The target was a VOC family protein.

Target sequence: MLPTLAIDHLVFRVRDIPASKTFYRALFGEPVFENEDLFLYKIGTTARLFFTKATTPASTPYDKEHVGLNHLAFGVESLQHLEQIHSHLQSAGIPNSGIGIDPHGKQNYIWLNDPNGLRIEFYCTPASE

Starting minibinder sequence: SEELRELKRRLLREIREEAEAMGNPASEIADVLWILEFLFEHAPTLEAAEKAYREVLEYARQVAEENRRAAQ

Predicted complex (target, then binder):
Amino acid sequence: MLPTLAIDHLVFRVRDIPASKTFYRALFGEPVFENEDLFLYKIGTTARLFFTKATTPASTPYDKEHVGLNHLAFGVESLQHLEQIHSHLQSAGIPNSGIGIDPHGKQNYIWLNDPNGLRIEFYCTPASE
Amino acid sequence: SEELRELKRRLLREIREEAEAMGNPASEIADVLWILEFLFEHAPTLEAAEKAYREVLEYARQVAEENRRAAQ
């Protein structure tokens, strides 16, 4: 039996720090650390997202349908919070799906892509009721 | 170069010691080390490595200050 685990951090390699920084600043606001090669967000209570420059400039472009990470979903407590997120995305000019329903889980969610092709979701959790 | 590699090793030891001396908790010291190691991947000169060190040292100071205020 494993103890309860939480995701502590994720590290993303990005090709274009300025483009990624512009997108994530619009999405999340100011990073807790940034320079020309790396930026860092603290999300929720514990999770850290590191975005750093790729070490191999000739790497194959990211494709979520290849082996690896298909998407990253952030849990949202309620439909009301999801509506607030949608309004923010619209105000920031960030292309997104709008609020839809996940056909599998029947929960409301929004999806979007970052400049690297990473699919990001905001997914309403059942406890929001 | 070997001189650059030796500088980076020394700066990683120093940043840990400085962050500890500031009273940072273990989780923040780990972040400080990871940030500096990632930045060193893109620091091809002594000057770039020292710049990265100064930036991360400043971050460590800010985090230590924030943690002290939160404990009040």

All structures and binding outcomes described here were computed, and none was measured.

## Variant 1: E41H, K51F and E55M

The starting design served as the first template, the design against which a variant was compared. Substituting E41H in helix 2 and K51F and E55M in helix 3 lowered its predicted affinity. In the template, binder K51 formed a salt bridge with target E36, while binder E55 lay against target F33 and hydrogen-bonded to target N35. Binder E41 had no consistent partner.

Losing these polar interactions may have outweighed any relief of repulsion between binder E55 and target E36. The variant could not be placed reliably on the target, however, so its own contacts were unknown.

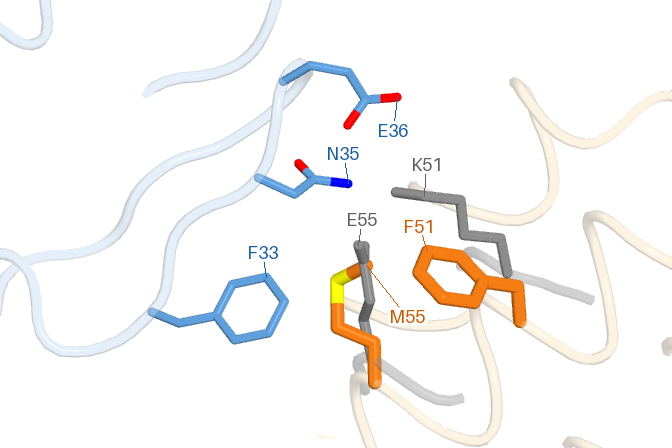
Binder substitutions E55M and K51F are shown near target F33, N35 and E36, with old side chains in gray, new ones in orange and target residues in blue. The close-ups each come from a single predicted structure, whose polar contacts are dashed; the text goes by what most predictions agree on, which may be fewer bonds.

## Variant 2: W34F, V56D and Y59L

Together, W34F, V56D and Y59L were predicted to destabilize the complex severely. Binder W34, in helix 2, had rested on target F50. From helix 3, binder V56 and Y59 had covered target F33, with Y59 also reaching target V32.

No dependable binding geometry emerged for the variant. Shrinking two aromatic side chains while placing a carboxylate beside a phenyl ring plausibly spoiled the hydrophobic fit, but the effects could not be separated.

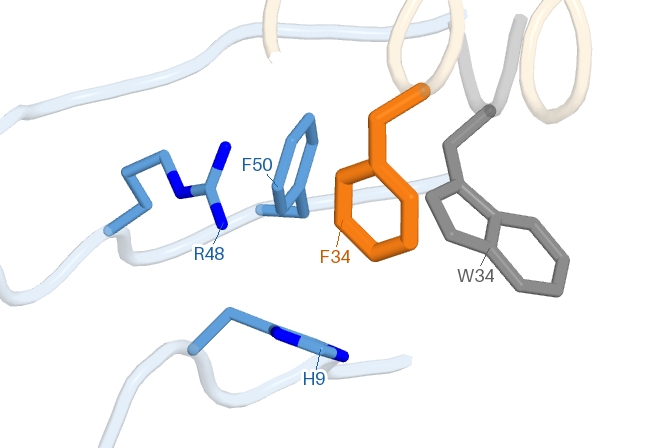
Binder substitution W34F is shown with target H9, R48 and F50.

## Variant 3: I35A

With the single substitution I35A, predicted affinity fell sharply. In the template, this helix 2 isoleucine packed against F33 and F50, both on strands of the target. Alanine favors helices, but its methyl group cannot fill the same space. Although the variant's placement was uncertain, the size of the loss suggested that nonpolar bulk at binder position 35 was central to the interface.

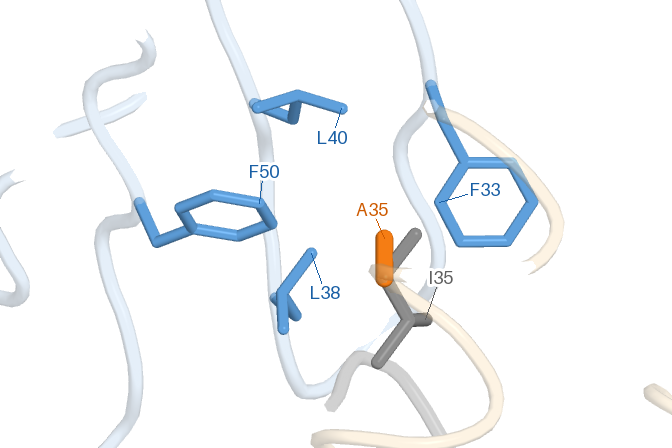
Binder substitution I35A is shown among target F33, L38, L40 and F50.

## Variant 4: E28D, E41L and V56L

The variant carrying E28D, E41L and V56L was a far poorer predicted binder. Binder E28, in helix 2, had formed a salt bridge with target K42, binder V56 had touched target F33, and binder E41 had made no lasting contact.

Aspartate keeps the charge of glutamate with less reach, and leucine is larger than valine and branches differently. Even such conservative changes can disturb a fit, but without a trustworthy model of the complex the cause remained open.

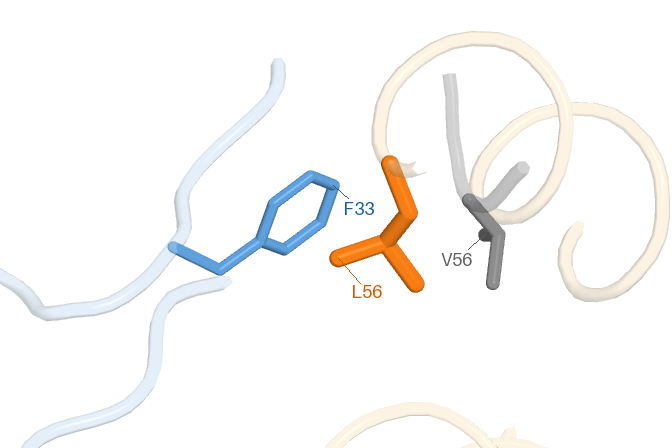
Binder substitution V56L is shown beside target F33.

## Variant 5: I35Y, F38S and H42K

Changing helix 2 by I35Y, F38S and H42K left the design far behind in the prediction. Binder I35 had sat against target F33 and F50, binder F38 against target L38 and T52, and binder H42 against target D37 and K53.

The variant had no well-defined position on the target. Tyrosine may have crowded the isoleucine site, serine may have left nonpolar surface uncovered, or lysine may have been repelled by target K53.

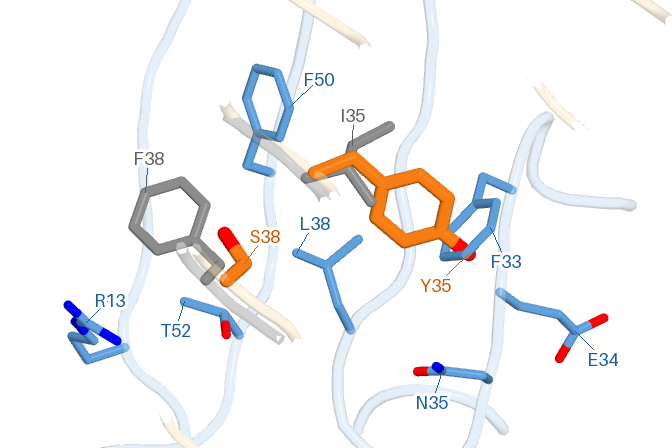
Binder substitutions I35Y and F38S are overlaid on the template's pose, near target F33, L38, F50 and T52.

## Variant 6: I35F, F38Y and H42R

The same positions next received I35F, F38Y and H42R, and predicted affinity dropped steeply. Again the new contacts could not be established. Each substitution enlarged a side chain that already touched the target, so overcrowding along target F33, F50, T52 and K53 was a reasonable inference, though no single change could be blamed. The starting design remained the template.

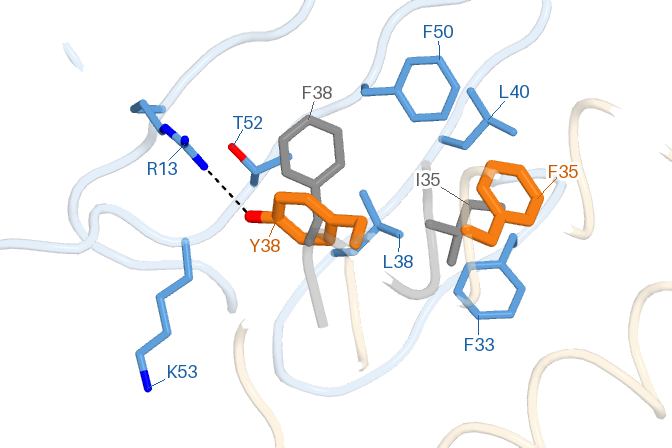
Binder substitutions F38Y and I35F are shown with target F33, L38, L40, F50 and T52.

## Variant 7: F38L and Y59F

The pair F38L and Y59F was predicted to stabilize the complex. Binder F38 had contacted target L38 and T52, whereas the leucine kept target L38 and exchanged T52 for V11 and F50. Binder F59 lay on target V32 and F33, as the tyrosine had. Elsewhere, binder D31 gained a salt bridge with target K42 and binder H42 a hydrogen bond to target T52, while binder E55 lost its packing against target F33.

Leucine may have fitted the nonpolar strand surface better than a flat ring, although this comparison alone could not divide the credit. The variant became the template.

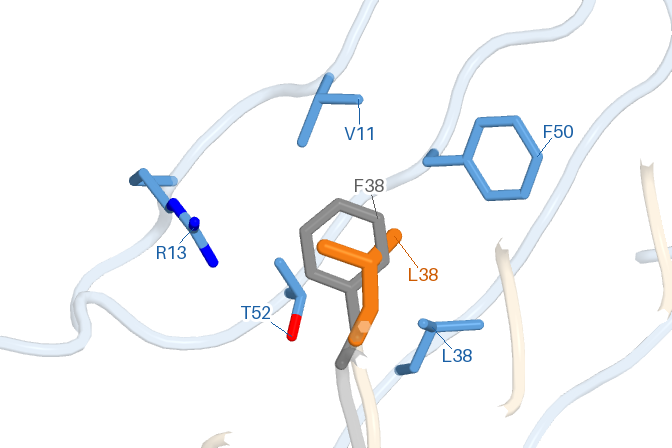
Binder substitution F38L is shown with target V11, R13, L38, F50 and T52.

## Variant 8: E28Q

Introducing E28Q left predicted affinity essentially unchanged. The glutamate's salt bridge with target K42 disappeared, and the similarly sized but neutral glutamine found no regular partner. That ion pair therefore appeared to contribute little, as is common where water competes for charged groups. The template kept E28.

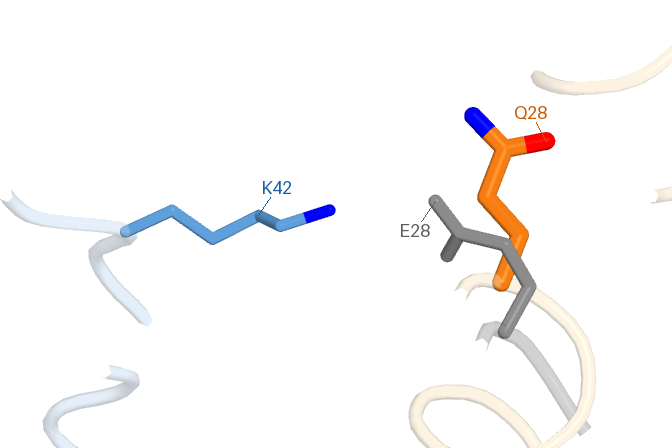
Binder substitution E28Q is shown beside target K42.

## Variant 9: F59Y

The reversion F59Y came out about level with the template in the prediction. Either ring covered target V32 and F33, so the hydroxyl group seemed to matter little. Because this variant differed from the starting design only by F38L, it also pointed to that substitution as the source of the gain in variant 7. The template retained F59.

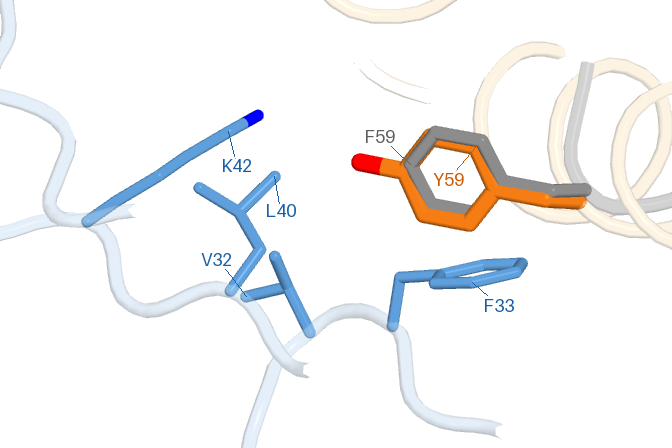
Binder substitution F59Y is shown with target V32, F33, L40 and K42.

## Variant 10: E28R

Reversing a charge with E28R gave a poorer predicted binder, which was not carried forward. The arginine put a positive charge close to target K42, the glutamate's former partner, and the bridge from binder D31 to that lysine was also lost. Since neutral glutamine had been tolerated, the penalty probably came from repulsion and the disturbance around it, more than from the absence of glutamate.

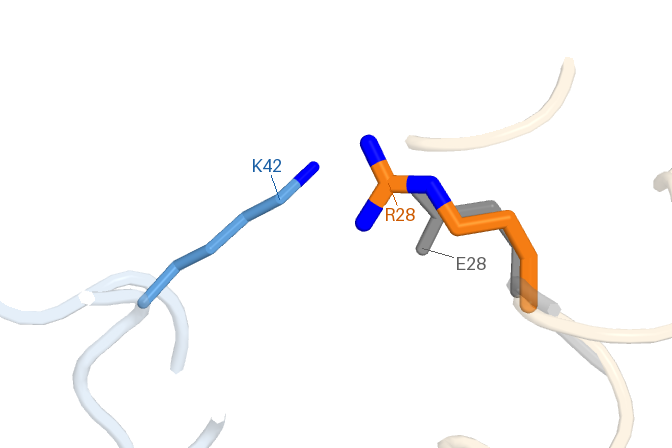
Binder substitution E28R is shown beside target K42.

## Variant 11: L38M and E55F

When L38M was combined with E55F, predicted affinity fell a long way. The methionine touched target L38 and T52 but gave up the leucine's contacts with target V11 and F50, much like the original phenylalanine. Binder F55 leaned on target N35 but could not hydrogen-bond to it as glutamate had. Poorer nonpolar packing, the missing hydrogen bond or both could have been responsible, and neither substitution was kept.

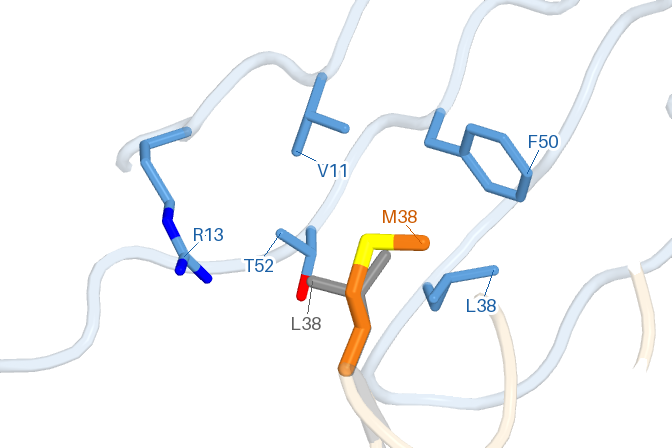
Binder substitution L38M is shown among target V11, R13, L38, F50 and T52.

## Variant 12: W34I

The W34I variant came out ahead in the prediction and became the template. Tryptophan and isoleucine both packed against H9 and F50 on the target's strands, so a change of partners did not explain the gain. The compact aliphatic side chain may simply have been easier to accommodate there than the broad indole ring.

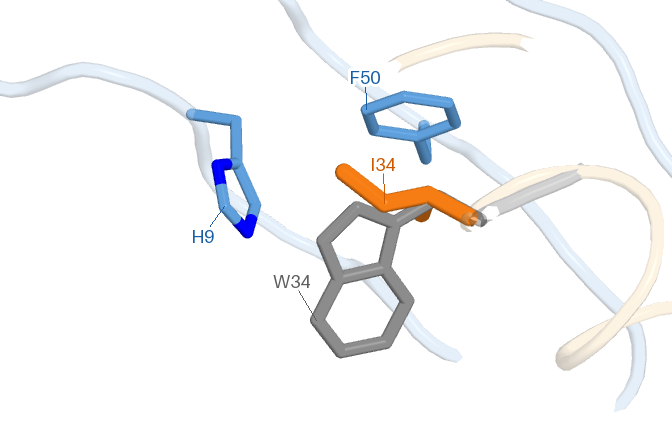
Binder substitution W34I is shown with target H9 and F50.

## Variant 13: L38K, L39G and E55F

The substitutions L38K, L39G and E55F were together predicted to destabilize the complex greatly. Binder K38 still reached target V11 and now touched T52, but it left target L38 and F50 and brought its charge near target R13. Binder L39 had packed against target F33, whereas glycine only grazed target L38. Binder F55 again replaced a hydrogen bond to target N35 with simple packing.

Charge repulsion, lost hydrophobic contact and the low helix propensity of glycine were all plausible costs. An added contact between binder F59 and target V32 did not compensate, and the template stood.

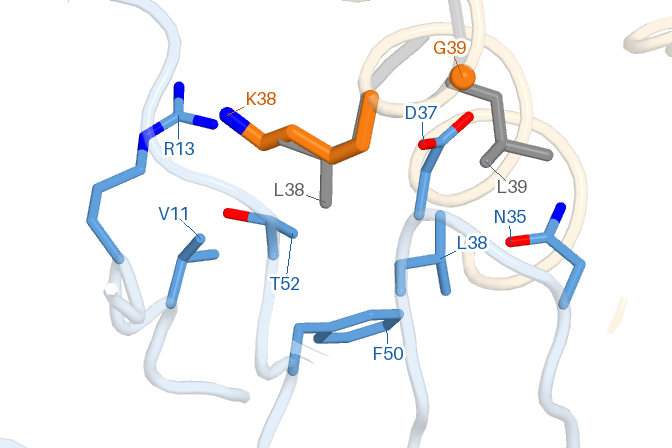
Binder substitutions L38K and L39G are shown near target V11, R13, L38, F50 and T52.

## Variant 14: D31E and I34R

Pairing D31E with I34R produced a much poorer predicted binder. Like the aspartate before it, binder E31 formed a salt bridge with target R48, and it also reached target K42 and L40. Binder R34 kept the isoleucine's partners, target H9 and F50, and paired with target D8, but lay close to the positive target R48.

Although binder F59 picked up target V32, binder I35 lost its packing against target L38 and F50. The new salt bridges apparently could not offset repulsion and a disrupted hydrophobic center. Both substitutions were dropped.

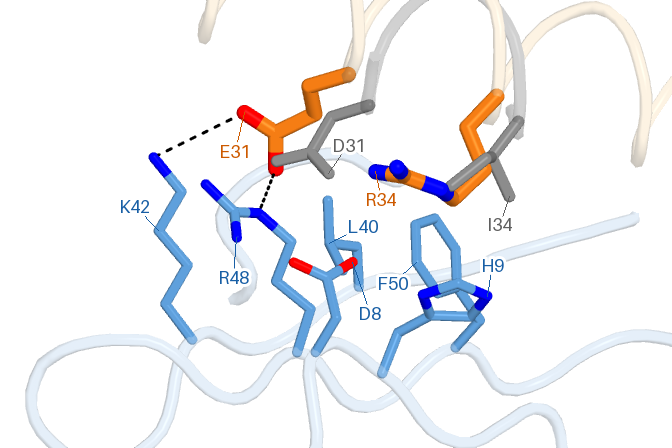
Binder substitutions D31E and I34R are shown with target D8, H9, L40, K42, R48 and F50.

## Variant 15: S27Q, A48K and F59Y

With S27Q, A48K and F59Y, predicted affinity rose. In helix 2, binder S27 had only brushed target R48, whereas the longer glutamine lay against it. In helix 3, binder A48 had lacked a stable contact, and the lysine formed a salt bridge with E36 in a target loop. Binder Y59 covered target V32 as well as F33. Binder I35 also shifted from target L38 to L40, and binder L39 gained target D37.

Because F59Y had been neutral in an earlier template, the added reach at positions 27 and 48 was the likelier explanation, though neither was tested alone. All three substitutions entered the template.

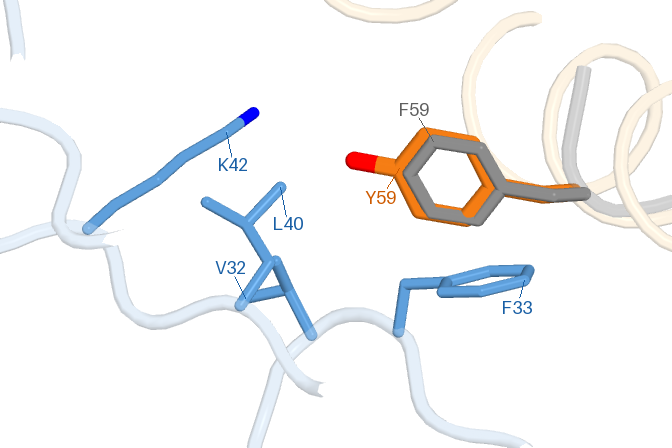
Binder substitution F59Y is shown near target V32, F33, L40 and K42.

## Variant 16: D31R

The charge reversal D31R was predicted to destabilize the complex and was not retained. Binder D31 had formed a salt bridge with target R48. The arginine instead paired with target D8 and hydrogen-bonded to the backbone of target T46, while pressing against the like-charged R48. Binder E28 switched from target K42 to R48, and binder Q27 lost its contact with that arginine. The site thus seemed better served by aspartate, despite the new polar partners.

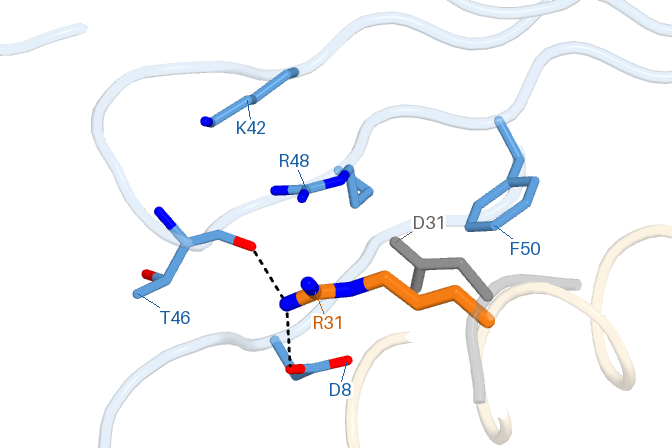
Binder substitution D31R is shown with target D8, K42, T46, R48 and F50.

## Variant 17: I34V and V56E

The combination of I34V and V56E came out far behind the template in the prediction. Binder V34, shorter than isoleucine by one carbon, kept target F50 but no longer reached H9. Binder V56 had only skimmed target F33, whereas the glutamate lay against that nonpolar ring.

Binder I35 moved from target L40 back to L38, and binder L39 and Y59 lost target D37 and V32, respectively. Target E36 gained a salt bridge with binder K51 but also had the like-charged binder E55 nearby. Underpacking at position 34 and partial burial of a charge at position 56 may both have contributed.

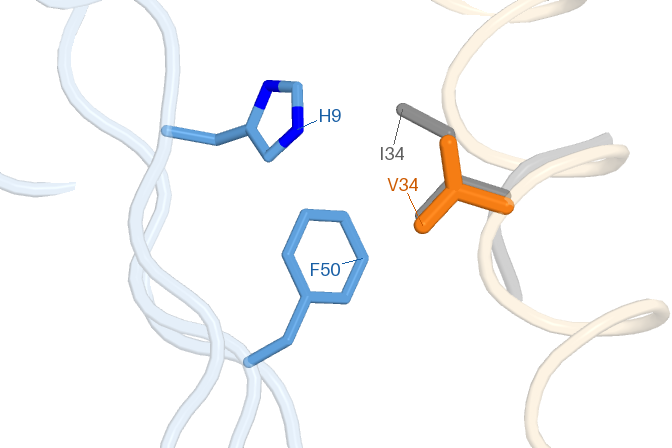
Binder substitution I34V is shown with target H9 and F50.

## The final design and what the target favored

Variant 15 was the best design overall. It differed from the start by S27Q, W34I, F38L and A48K, and was a far better predicted binder with a confidently modelled interface.

Final sequence: SEELRELKRRLLREIREEAEAMGNPAQEIADVLIILELLFEHAPTLEKAEKAYREVLEYARQVAEENRRAAQ

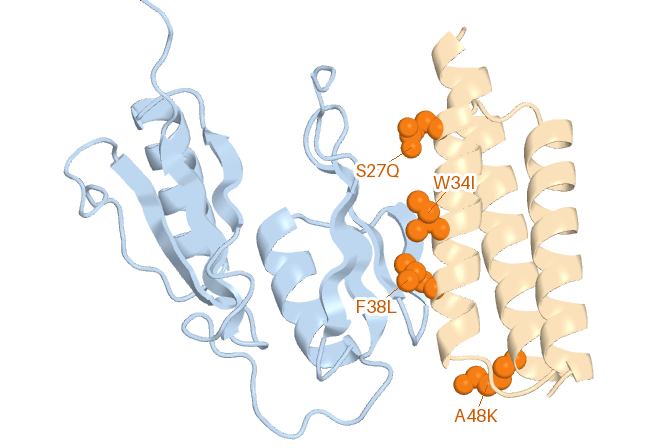
The whole final complex is shown with the target in pale blue, the binder in pale orange and the side chains that differ from the start as orange spheres.

The predictions favored an aliphatic face on binder helix 2, with I34, I35, L38 and L39 covering the target strand residues H9, V11, F33, L38, L40 and F50. The evidence was clearest for isoleucine over tryptophan at position 34, isoleucine over alanine at 35, and leucine over phenylalanine at 38. On helix 3, either tyrosine or phenylalanine at position 59 served to cover target V32 and F33.

Around this center, the favored design matched polar partners. Binder Q27 and D31 met target R48, binder E41 paired with target R13, and binder K48 paired with target E36. Binder H42 hydrogen-bonded to target T52 and the K53 backbone, and binder E55 to target N35. Most of these were not tested individually, and binder position 28, near target K42, accepted glutamine as readily as glutamate.

The predictions disfavored arginine at binder position 28 or 31 and loss of bulk at 35. With less certainty, because the changes came in groups, they also disfavored positive charge at 34 or 38, aromatic rings at 35 or 55, glycine at 39 and acidic residues at 56. Extra salt bridges did not rescue variants that set like charges together or disturbed the hydrophobic center.